# An antibody Fv against a Bacillales DUF6985 protein

The target was a DUF6985 domain-containing protein from Bacillales, possibly one domain of a longer chain.

Target sequence: MFGHEKLLALSIDAEFEDAQIIAYKFFFRNMNELLMNAEDEILKYYLEVIEEYRERLGEKFADKMAPVISNKEELSKLIEPKRLLFPMVFDERVRQVGLLLESTWEPEHGLAVKFEDEKIVEVGYQDIVL

Starting Fv: VH: DVQLVESGGGLVQPGGSRKLSCAASGFTFNDYSMHWVRQAPEKGLEWVAYIGIDEEMKYYADTVKGRFTISRDNPKNTLFLQMTSLRSEDTAMYYCARSTSRELPFPGGMLVWGAGTTVTVSS VL: DIQLTQSPASLAVSLGQRVTISCRASESLRGKRYIYLQWYQQKPGQPPKLLIYAASKLASGVPARFSGSGSGTDFSLNIHPVEEDDIAMYFCQQDRKQPSTFGGGTKLEIK

Folding the sequences together gives this model.
Amino acid sequence: MFGHEKLLALSIDAEFEDAQIIAYKFFFRNMNELLMNAEDEILKYYLEVIEEYRERLGEKFADKMAPVISNKEELSKLIEPKRLLFPMVFDERVRQVGLLLESTWEPEHGLAVKFEDEKIVEVGYQDIVL
Amino acid sequence: DVQLVESGGGLVQPGGSRKLSCAASGFTFNDYSMHWVRQAPEKGLEWVAYIGIDEEMKYYADTVKGRFTISRDNPKNTLFLQMTSLRSEDTAMYYCARSTSRELPFPGGMLVWGAGTTVTVSS
Amino acid sequence: DIQLTQSPASLAVSLGQRVTISCRASESLRGKRYIYLQWYQQKPGQPPKLLIYAASKLASGVPARFSGSGSGTDFSLNIHPVEEDDIAMYFCQQDRKQPSTFGGGTKLEIK
Repeated sequence: MFGHEKLLALSIDAEFEDAQIIAYKFFFRNMNELLMNAEDEILKYYLEVIEEYRERLGEKFADKMAPVISNKEELSKLIEPKRLLFPMVFDERVRQVGLLLESTWEPEHGLAVKFEDEKIVEVGYQDIVL
Repeated sequence: DVQLVESGGGLVQPGGSRKLSCAASGFTFNDYSMHWVRQAPEKGLEWVAYIGIDEEMKYYADTVKGRFTISRDNPKNTLFLQMTSLRSEDTAMYYCARSTSRELPFPGGMLVWGAGTTVTVSS
Repeated sequence: DIQLTQSPASLAVSLGQRVTISCRASESLRGKRYIYLQWYQQKPGQPPKLLIYAASKLASGVPARFSGSGSGTDFSLNIHPVEEDDIAMYFCQQDRKQPSTFGGGTKLEIK
């Protein structure tokens, strides 16, 4: 069932405090739009780094792991959402959410999207969501 | 403690074969790509081979391509280097090294190293 | 293959002095997001230890007296002030393209 895969991708791995509960509620309320925005920003990120990944992977693996693409439908085959993280924050007035993904081009370091106040502030390796 | 321990070195005749092992402990072995790097006596470092977390993803230096095979046994937390058709220029200390993975925000480099094992190819 | 040329091959300095070690790449190590140059320290009788990654970023636990610079083909490792514990070989390394390669090394001694 498609819904079961979406539920697994949104699992929470964090201790809940008042600020994290508020971040969860705001994120859940806008989840479809925020995830669509994440796909757009991941595509921009991929197009920025694809050439250097292809060169590092070499001719044997570049087309398999870092194919040339142009749209989000092609991108969806290269990424897999795994976890939604609600970290503790220093400033309780900032709502933080981390989306953790796997990617084909960087299987060892993974991929993450960092949100602050329902805006994407960074796409990169999973360590950006502290 | 994170540790890599190489073994299997020793004296071998030219044309001979040798299989090196690297036992890993203190970390989730399956999450890391692995390298072999060698250093001839009184010489610099030479990268030898790489194996990804996808075991099919392997790269070799031109100097060893066709003669050396990198492999891993993930259930046993062990990295291997099968060496064949050994030459005197293969005499070196062989290090296994672990990638940086999630410990650094950068997809390159080698963060954890073993103490090495020596292979001597007699001329 | 990307060749890395280090200079000098060796040097001896007094404690407290500044050391600059150069690494020149045969082609750019700059990607769009990353610079693919690392520095390693190898003390006598020990395996290499990662000092600097991405040209200028310190690995965990590395003293601030080490620093790295460069962004294209010309890179430097700086040590200031030099301490006795810094007696070692220093290597640059690239993984911008396969195969990964090391520089020839620089031996640092204390006068």

The site comprised a glutamate-rich helical face from Tyr45 to Leu57, the nearby Phe61 and Met65, a loop from Pro107 to Gly110, and the stretch from Val123 to Leu130. Numbering is sequential along each chain; antibody residues are labelled VH or VL, and unlabelled residues belong to the target. All structures and outcomes were computed, and none was confirmed by experiment. Each mutant was compared with the working design, the best one up to that point.

## Around the target's Glu108

VH Arg102Tyr replaced a CDR-H3 arginine that only grazed Glu108, His109 and Gln126. Computed binding was essentially unchanged, and the arginine stayed. The tyrosine found no stable partner, suggesting that neither side chain contributed much in this version of the loop.

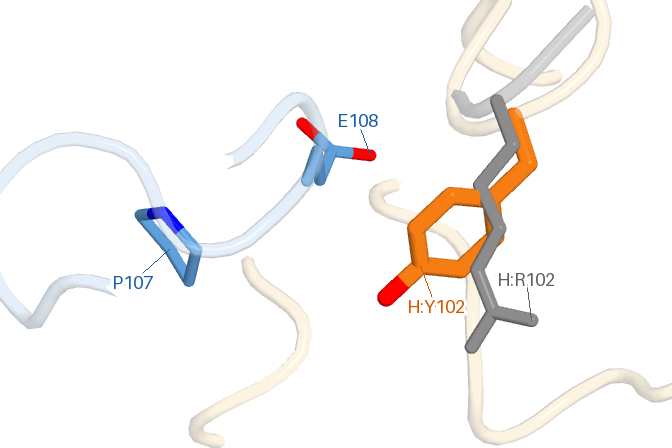
VH Arg102Tyr near target Pro107 and Glu108, with the earlier binder laid onto the new pose; the old side chain is gray, the new one orange and the target's residues blue. These views use one predicted model apiece and draw its polar contacts as dashes; a bond that most other predictions lack is treated as absent in the text.

In CDR-H2, VH Ile53Trp altered a residue that rested against the target's Pro107 and Glu108. The mutant underperformed badly in silico and was dropped. It could not be placed reliably on the target, perhaps because the indole was too large for the space beside this loop.

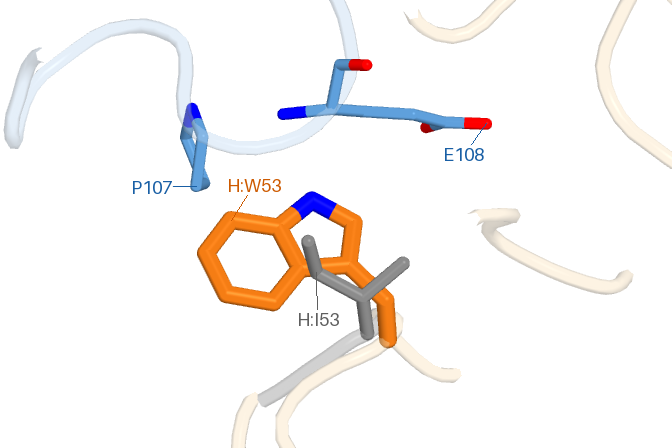
VH Ile53Trp laid onto the earlier design's pose, with target Pro107 and Glu108.

VH Ser33Thr added a methyl group to a CDR-H1 serine that hydrogen-bonded to Glu108 through both backbone and side chain. Computed binding fell sharply, so the serine remained. No dependable pose emerged. Since threonine retains a hydroxyl, the branching may have disturbed a closely fitted arrangement around the carboxylate.

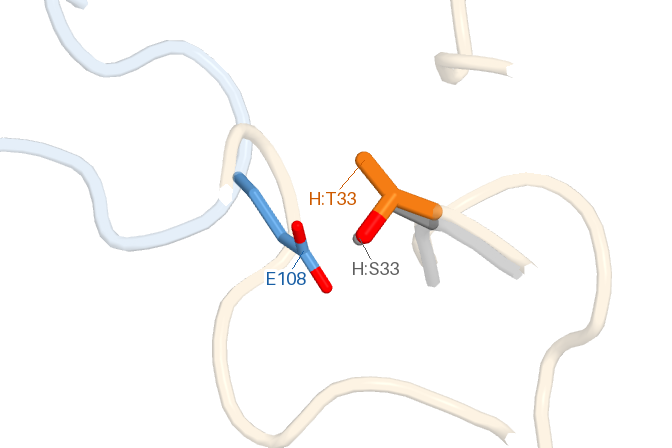
VH Ser33Thr laid onto the earlier design's pose, with target Glu108.

## CDR-H3 and CDR-L1

VH Leu104Ile and VL Tyr34His came together; the leucine had brushed His109, and the tyrosine had lain against Tyr125. The pair was predicted to stabilize the complex and became the working design. Neither new residue held a steady target contact, although a backbone hydrogen bond to His109 shifted from VH Ser101 to VH Thr100. The contacts did not explain the gain, and neither substitution could be credited alone.

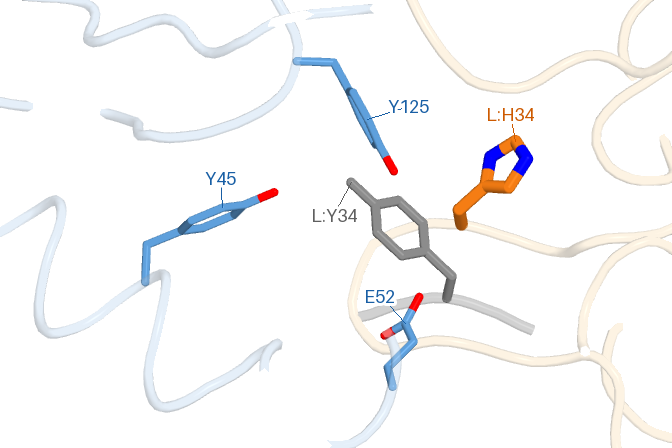
VL Tyr34His with target Tyr45, Glu52 and Tyr125.

VH Pro107Phe exchanged a proline that sat against Tyr125 for an aromatic residue. This was predicted to diminish binding severely and was not kept. The phenylalanine reached Arg56 and His109 as well as Tyr125, but VH Thr100 lost its backbone bond to His109. The proline's compact, constrained ring probably mattered more to the loop's shape than extra contact could repay.

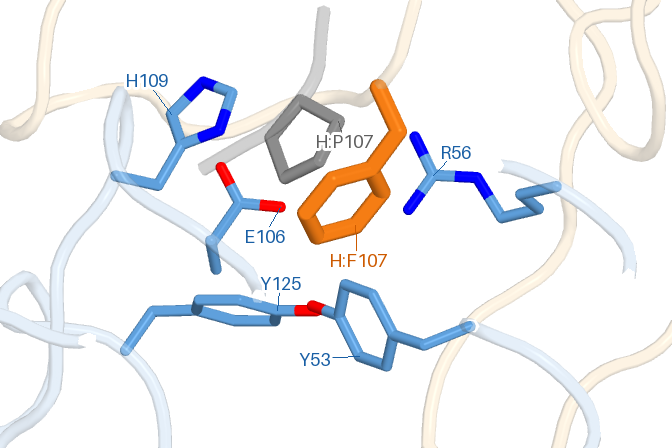
VH Pro107Phe with target residues including Arg56, His109 and Tyr125.

Another mutant combined VH Thr100Gln with VL Gly31Tyr. The threonine had hydrogen-bonded to His109 through backbone and side chain, while the glycine lay at the edge of contact with Glu52. The mutant greatly underperformed in silico and was set aside. Its placement was uncertain; disrupted bonding to His109, crowding against the helix, or both could have been responsible.

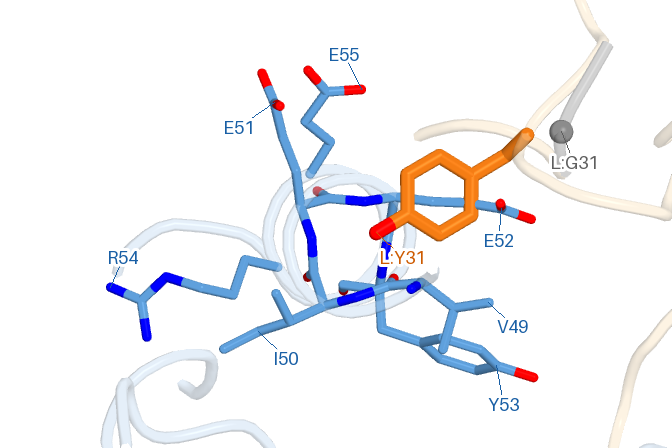
VL Gly31Tyr laid onto the earlier design's pose, with the target's Val49 to Glu55.

VH Ser101Gly removed a side chain that by then had only a marginal contact with His109. Computed binding went up, and the substitution was carried forward. The backbones of VH Gly101 and VH Ile104 now bonded to His109, while VH Thr100 let go of it. VH Arg102 also settled against Glu108 and hydrogen-bonded to Gln126. Glycine's freedom may have let the loop fit more closely.

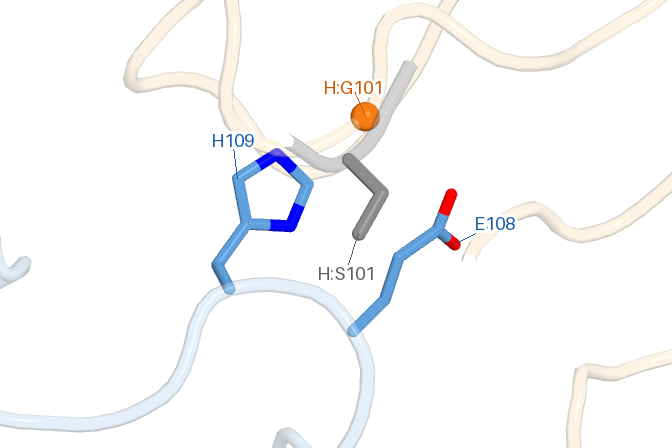
VH Ser101Gly with target Glu108 and His109.

Further along CDR-H3, VH Pro105Gly changed a proline that leaned on Asp127. The mutant outperformed the working design in silico and took its place. The glycine formed backbone-to-backbone hydrogen bonds with Gln126 and Asp127, plausibly because it supplied the amide hydrogen that proline lacks and could approach closely. VH Thr100 regained His109 from VH Gly101 and VH Ile104, and VH Arg102 traded Gln126 for the backbone of target Pro107.

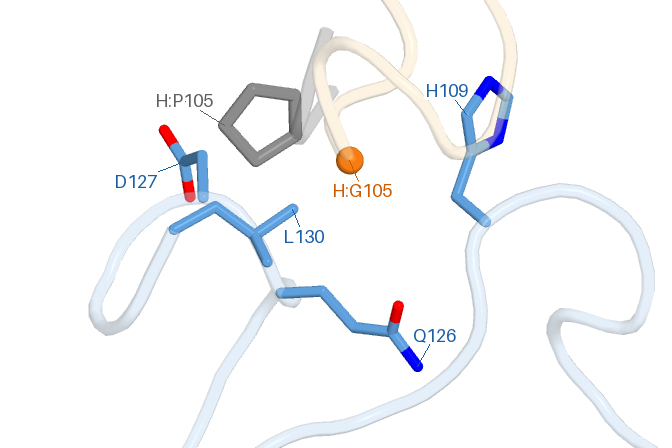
VH Pro105Gly, with the earlier binder laid onto the new pose, beside target His109, Gln126, Asp127 and Leu130.

## The acidic residues across the site

VH Arg102Ile and VL Arg33Val replaced two arginines at once. The VH residue now had a salt bridge to Glu102, bonds to the backbone of target Pro107 and Glu108, and contact with His109. The VL residue paired with Glu48, lay against Tyr45 and Tyr125, and bonded to the Val123 backbone. The combination was predicted to destabilize the complex, and both arginines were retained. The isoleucine touched His109 and Gln126, and the valine met Val49 and made a backbone bond to Glu52, but both salt bridges were gone. Lost charge pairing was a likely cause, though the earlier tolerance of tyrosine at VH 102 cautioned against blaming that position alone.

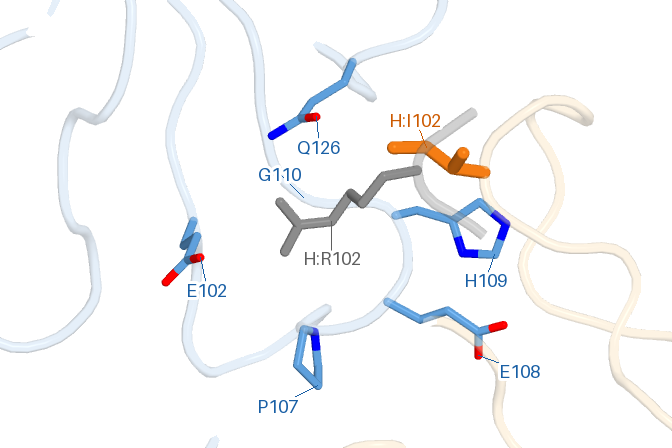
VH Arg102Ile with target residues including Glu102, Glu108, His109 and Gln126.

VH Ser33Pro returned to the serine whose backbone and hydroxyl both held Glu108. Computed binding went down, leaving the working design unchanged. Proline still touched Glu108 but had neither an amide hydrogen nor a hydroxyl to offer. Taken with the threonine mutant, this suggested a need for both hydrogen bonding and an unbranched side chain.

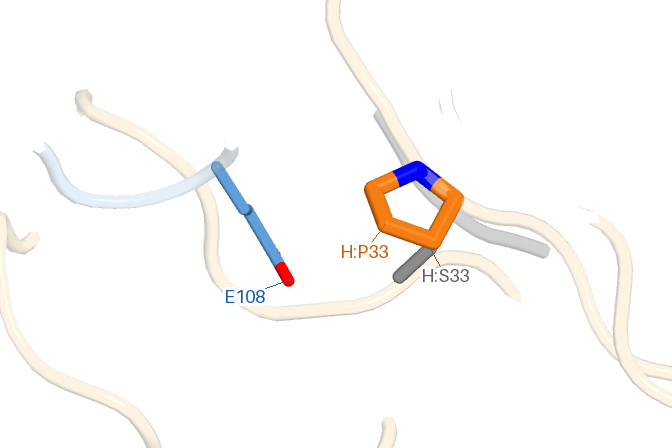
VH Ser33Pro with target Glu108.

VH Gly105Asp put a side chain on the glycine that paired with the backbone of Gln126 and Asp127. The mutant underperformed in silico and was discarded. The aspartate lay against Tyr125 and Asp127 without those backbone bonds, bringing two negative charges close together. Repulsion probably contributed, and since proline had also done less well than glycine, bulk may have been unwelcome too.

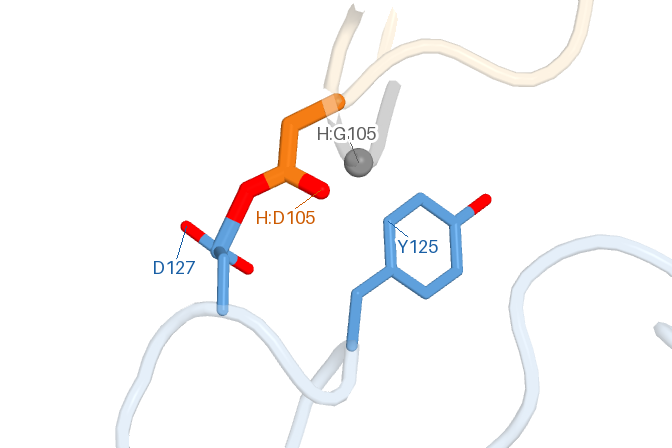
VH Gly105Asp, with the earlier binder laid onto the new pose, beside target Tyr125 and Asp127.

## The helical face and the base of CDR-H3

VH Tyr59Arg was paired with VL Arg33Leu. The tyrosine had rested on Leu57 and hydrogen-bonded to its backbone; the arginine had engaged Tyr45, Glu48, Val123 and Tyr125. Together they were predicted to diminish binding drastically, and neither was adopted. VH Arg59 preserved the hydrogen bond but not the packing, while VL Leu33 kept only Tyr45. Either loss could have mattered, and this mutant did not separate them.

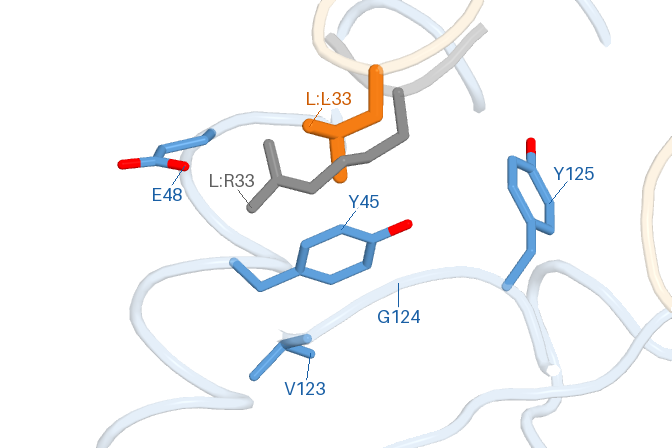
VL Arg33Leu with target Tyr45, Glu48 and Val123 to Tyr125.

VH Tyr59Val changed the same Leu57-contacting tyrosine on its own. It was predicted to destabilize the complex, so the tyrosine stayed. Valine merely skimmed Phe61, and new bonds from VL Gln98 to the backbone of Arg56 and Leu57 did not compensate. The position appeared to reward tyrosine's combination of a broad ring and a far-reaching hydroxyl.

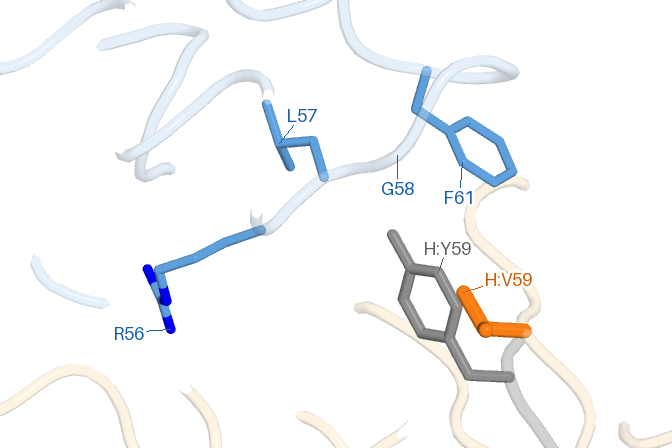
VH Tyr59Val with the target's Arg56, Leu57, Gly58 and Phe61.

In CDR-L3, VL Lys97Ser shortened a lysine that lay against Glu55. Computed binding hardly moved, and the lysine was left in place. Serine made no lasting contact, implying that this one was dispensable, perhaps because VL Arg96 already supplied the salt bridge to Glu55.

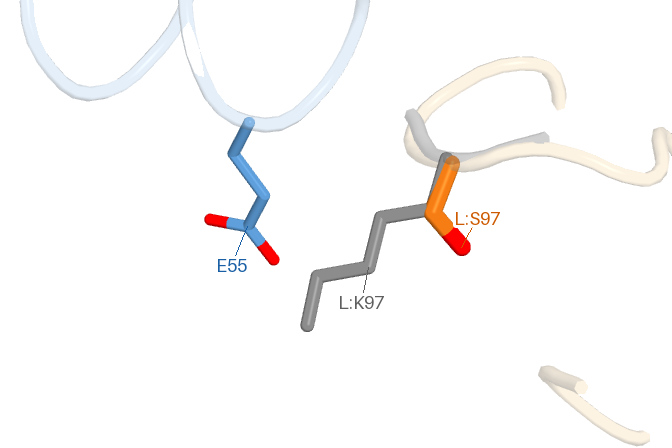
VL Lys97Ser with target Glu55.

VH Ser99Gly removed a hydroxyl that hydrogen-bonded to Glu108. The substitution was predicted to diminish binding and was rejected. Glycine kept only a faint contact there, and although VH Gly101 picked up bonds to Glu108 and His109, VH Gly105 lost its pairing with Gln126 and Asp127. The serine may therefore have both held the carboxylate and positioned the rest of the loop.

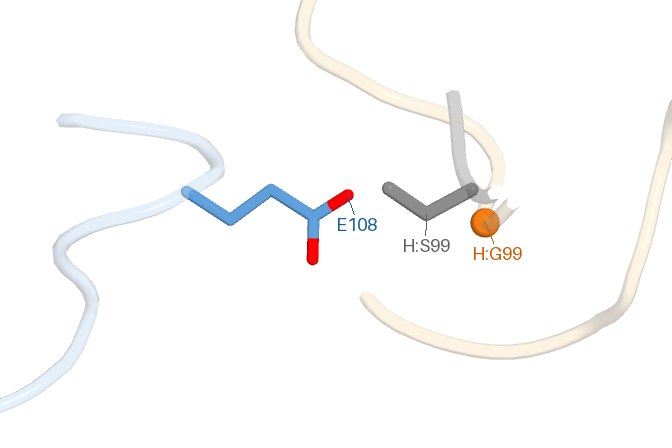
VH Ser99Gly with target Glu108.

## What the target wants from a binder

The best design carried VH Ser101Gly, VH Leu104Ile, VH Pro105Gly and VL Tyr34His. It far outperformed the starting Fv in silico, and its interface was predicted with confidence.

Final Fv: VH: DVQLVESGGGLVQPGGSRKLSCAASGFTFNDYSMHWVRQAPEKGLEWVAYIGIDEEMKYYADTVKGRFTISRDNPKNTLFLQMTSLRSEDTAMYYCARSTGREIGFPGGMLVWGAGTTVTVSS VL: DIQLTQSPASLAVSLGQRVTISCRASESLRGKRHIYLQWYQQKPGQPPKLLIYAASKLASGVPARFSGSGSGTDFSLNIHPVEEDDIAMYFCQQDRKQPSTFGGGTKLEIK

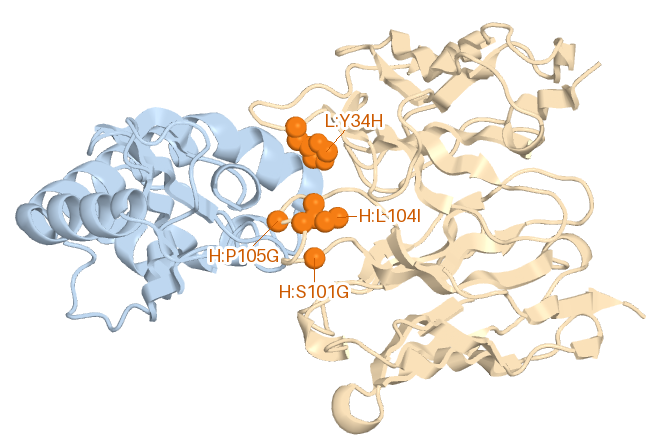
The whole final complex, with the target pale blue, the binder pale orange and the side chains that differ from the start as orange spheres.

The predictions favored small hydrogen-bond donors around Glu108, namely the serines at VH 33 and VH 99, with isoleucine alongside at VH 53. In CDR-H3 they favored glycine at VH 101 and VH 105, the latter pairing with the target's backbone, and proline at VH 107 against His109 and Tyr125. Tyrosine at VH 59 suited Leu57.

The modelled interface also used VH Thr100 against His109 and arginines at VL 33 and VH 102 against Glu48 and Glu102, though the losses at those positions came only from paired substitutions. VL Tyr36 against Glu52 and VL Arg96 against Glu55 persisted but were never varied, while VL 97 tolerated serine.

The predictions argued against branching or proline at VH 33, large aromatics at VH 53 or VH 107, and an acidic side chain beside Asp127. They favored a close-fitting CDR-H3 backbone with its hydrogen bonds intact over added side-chain bulk.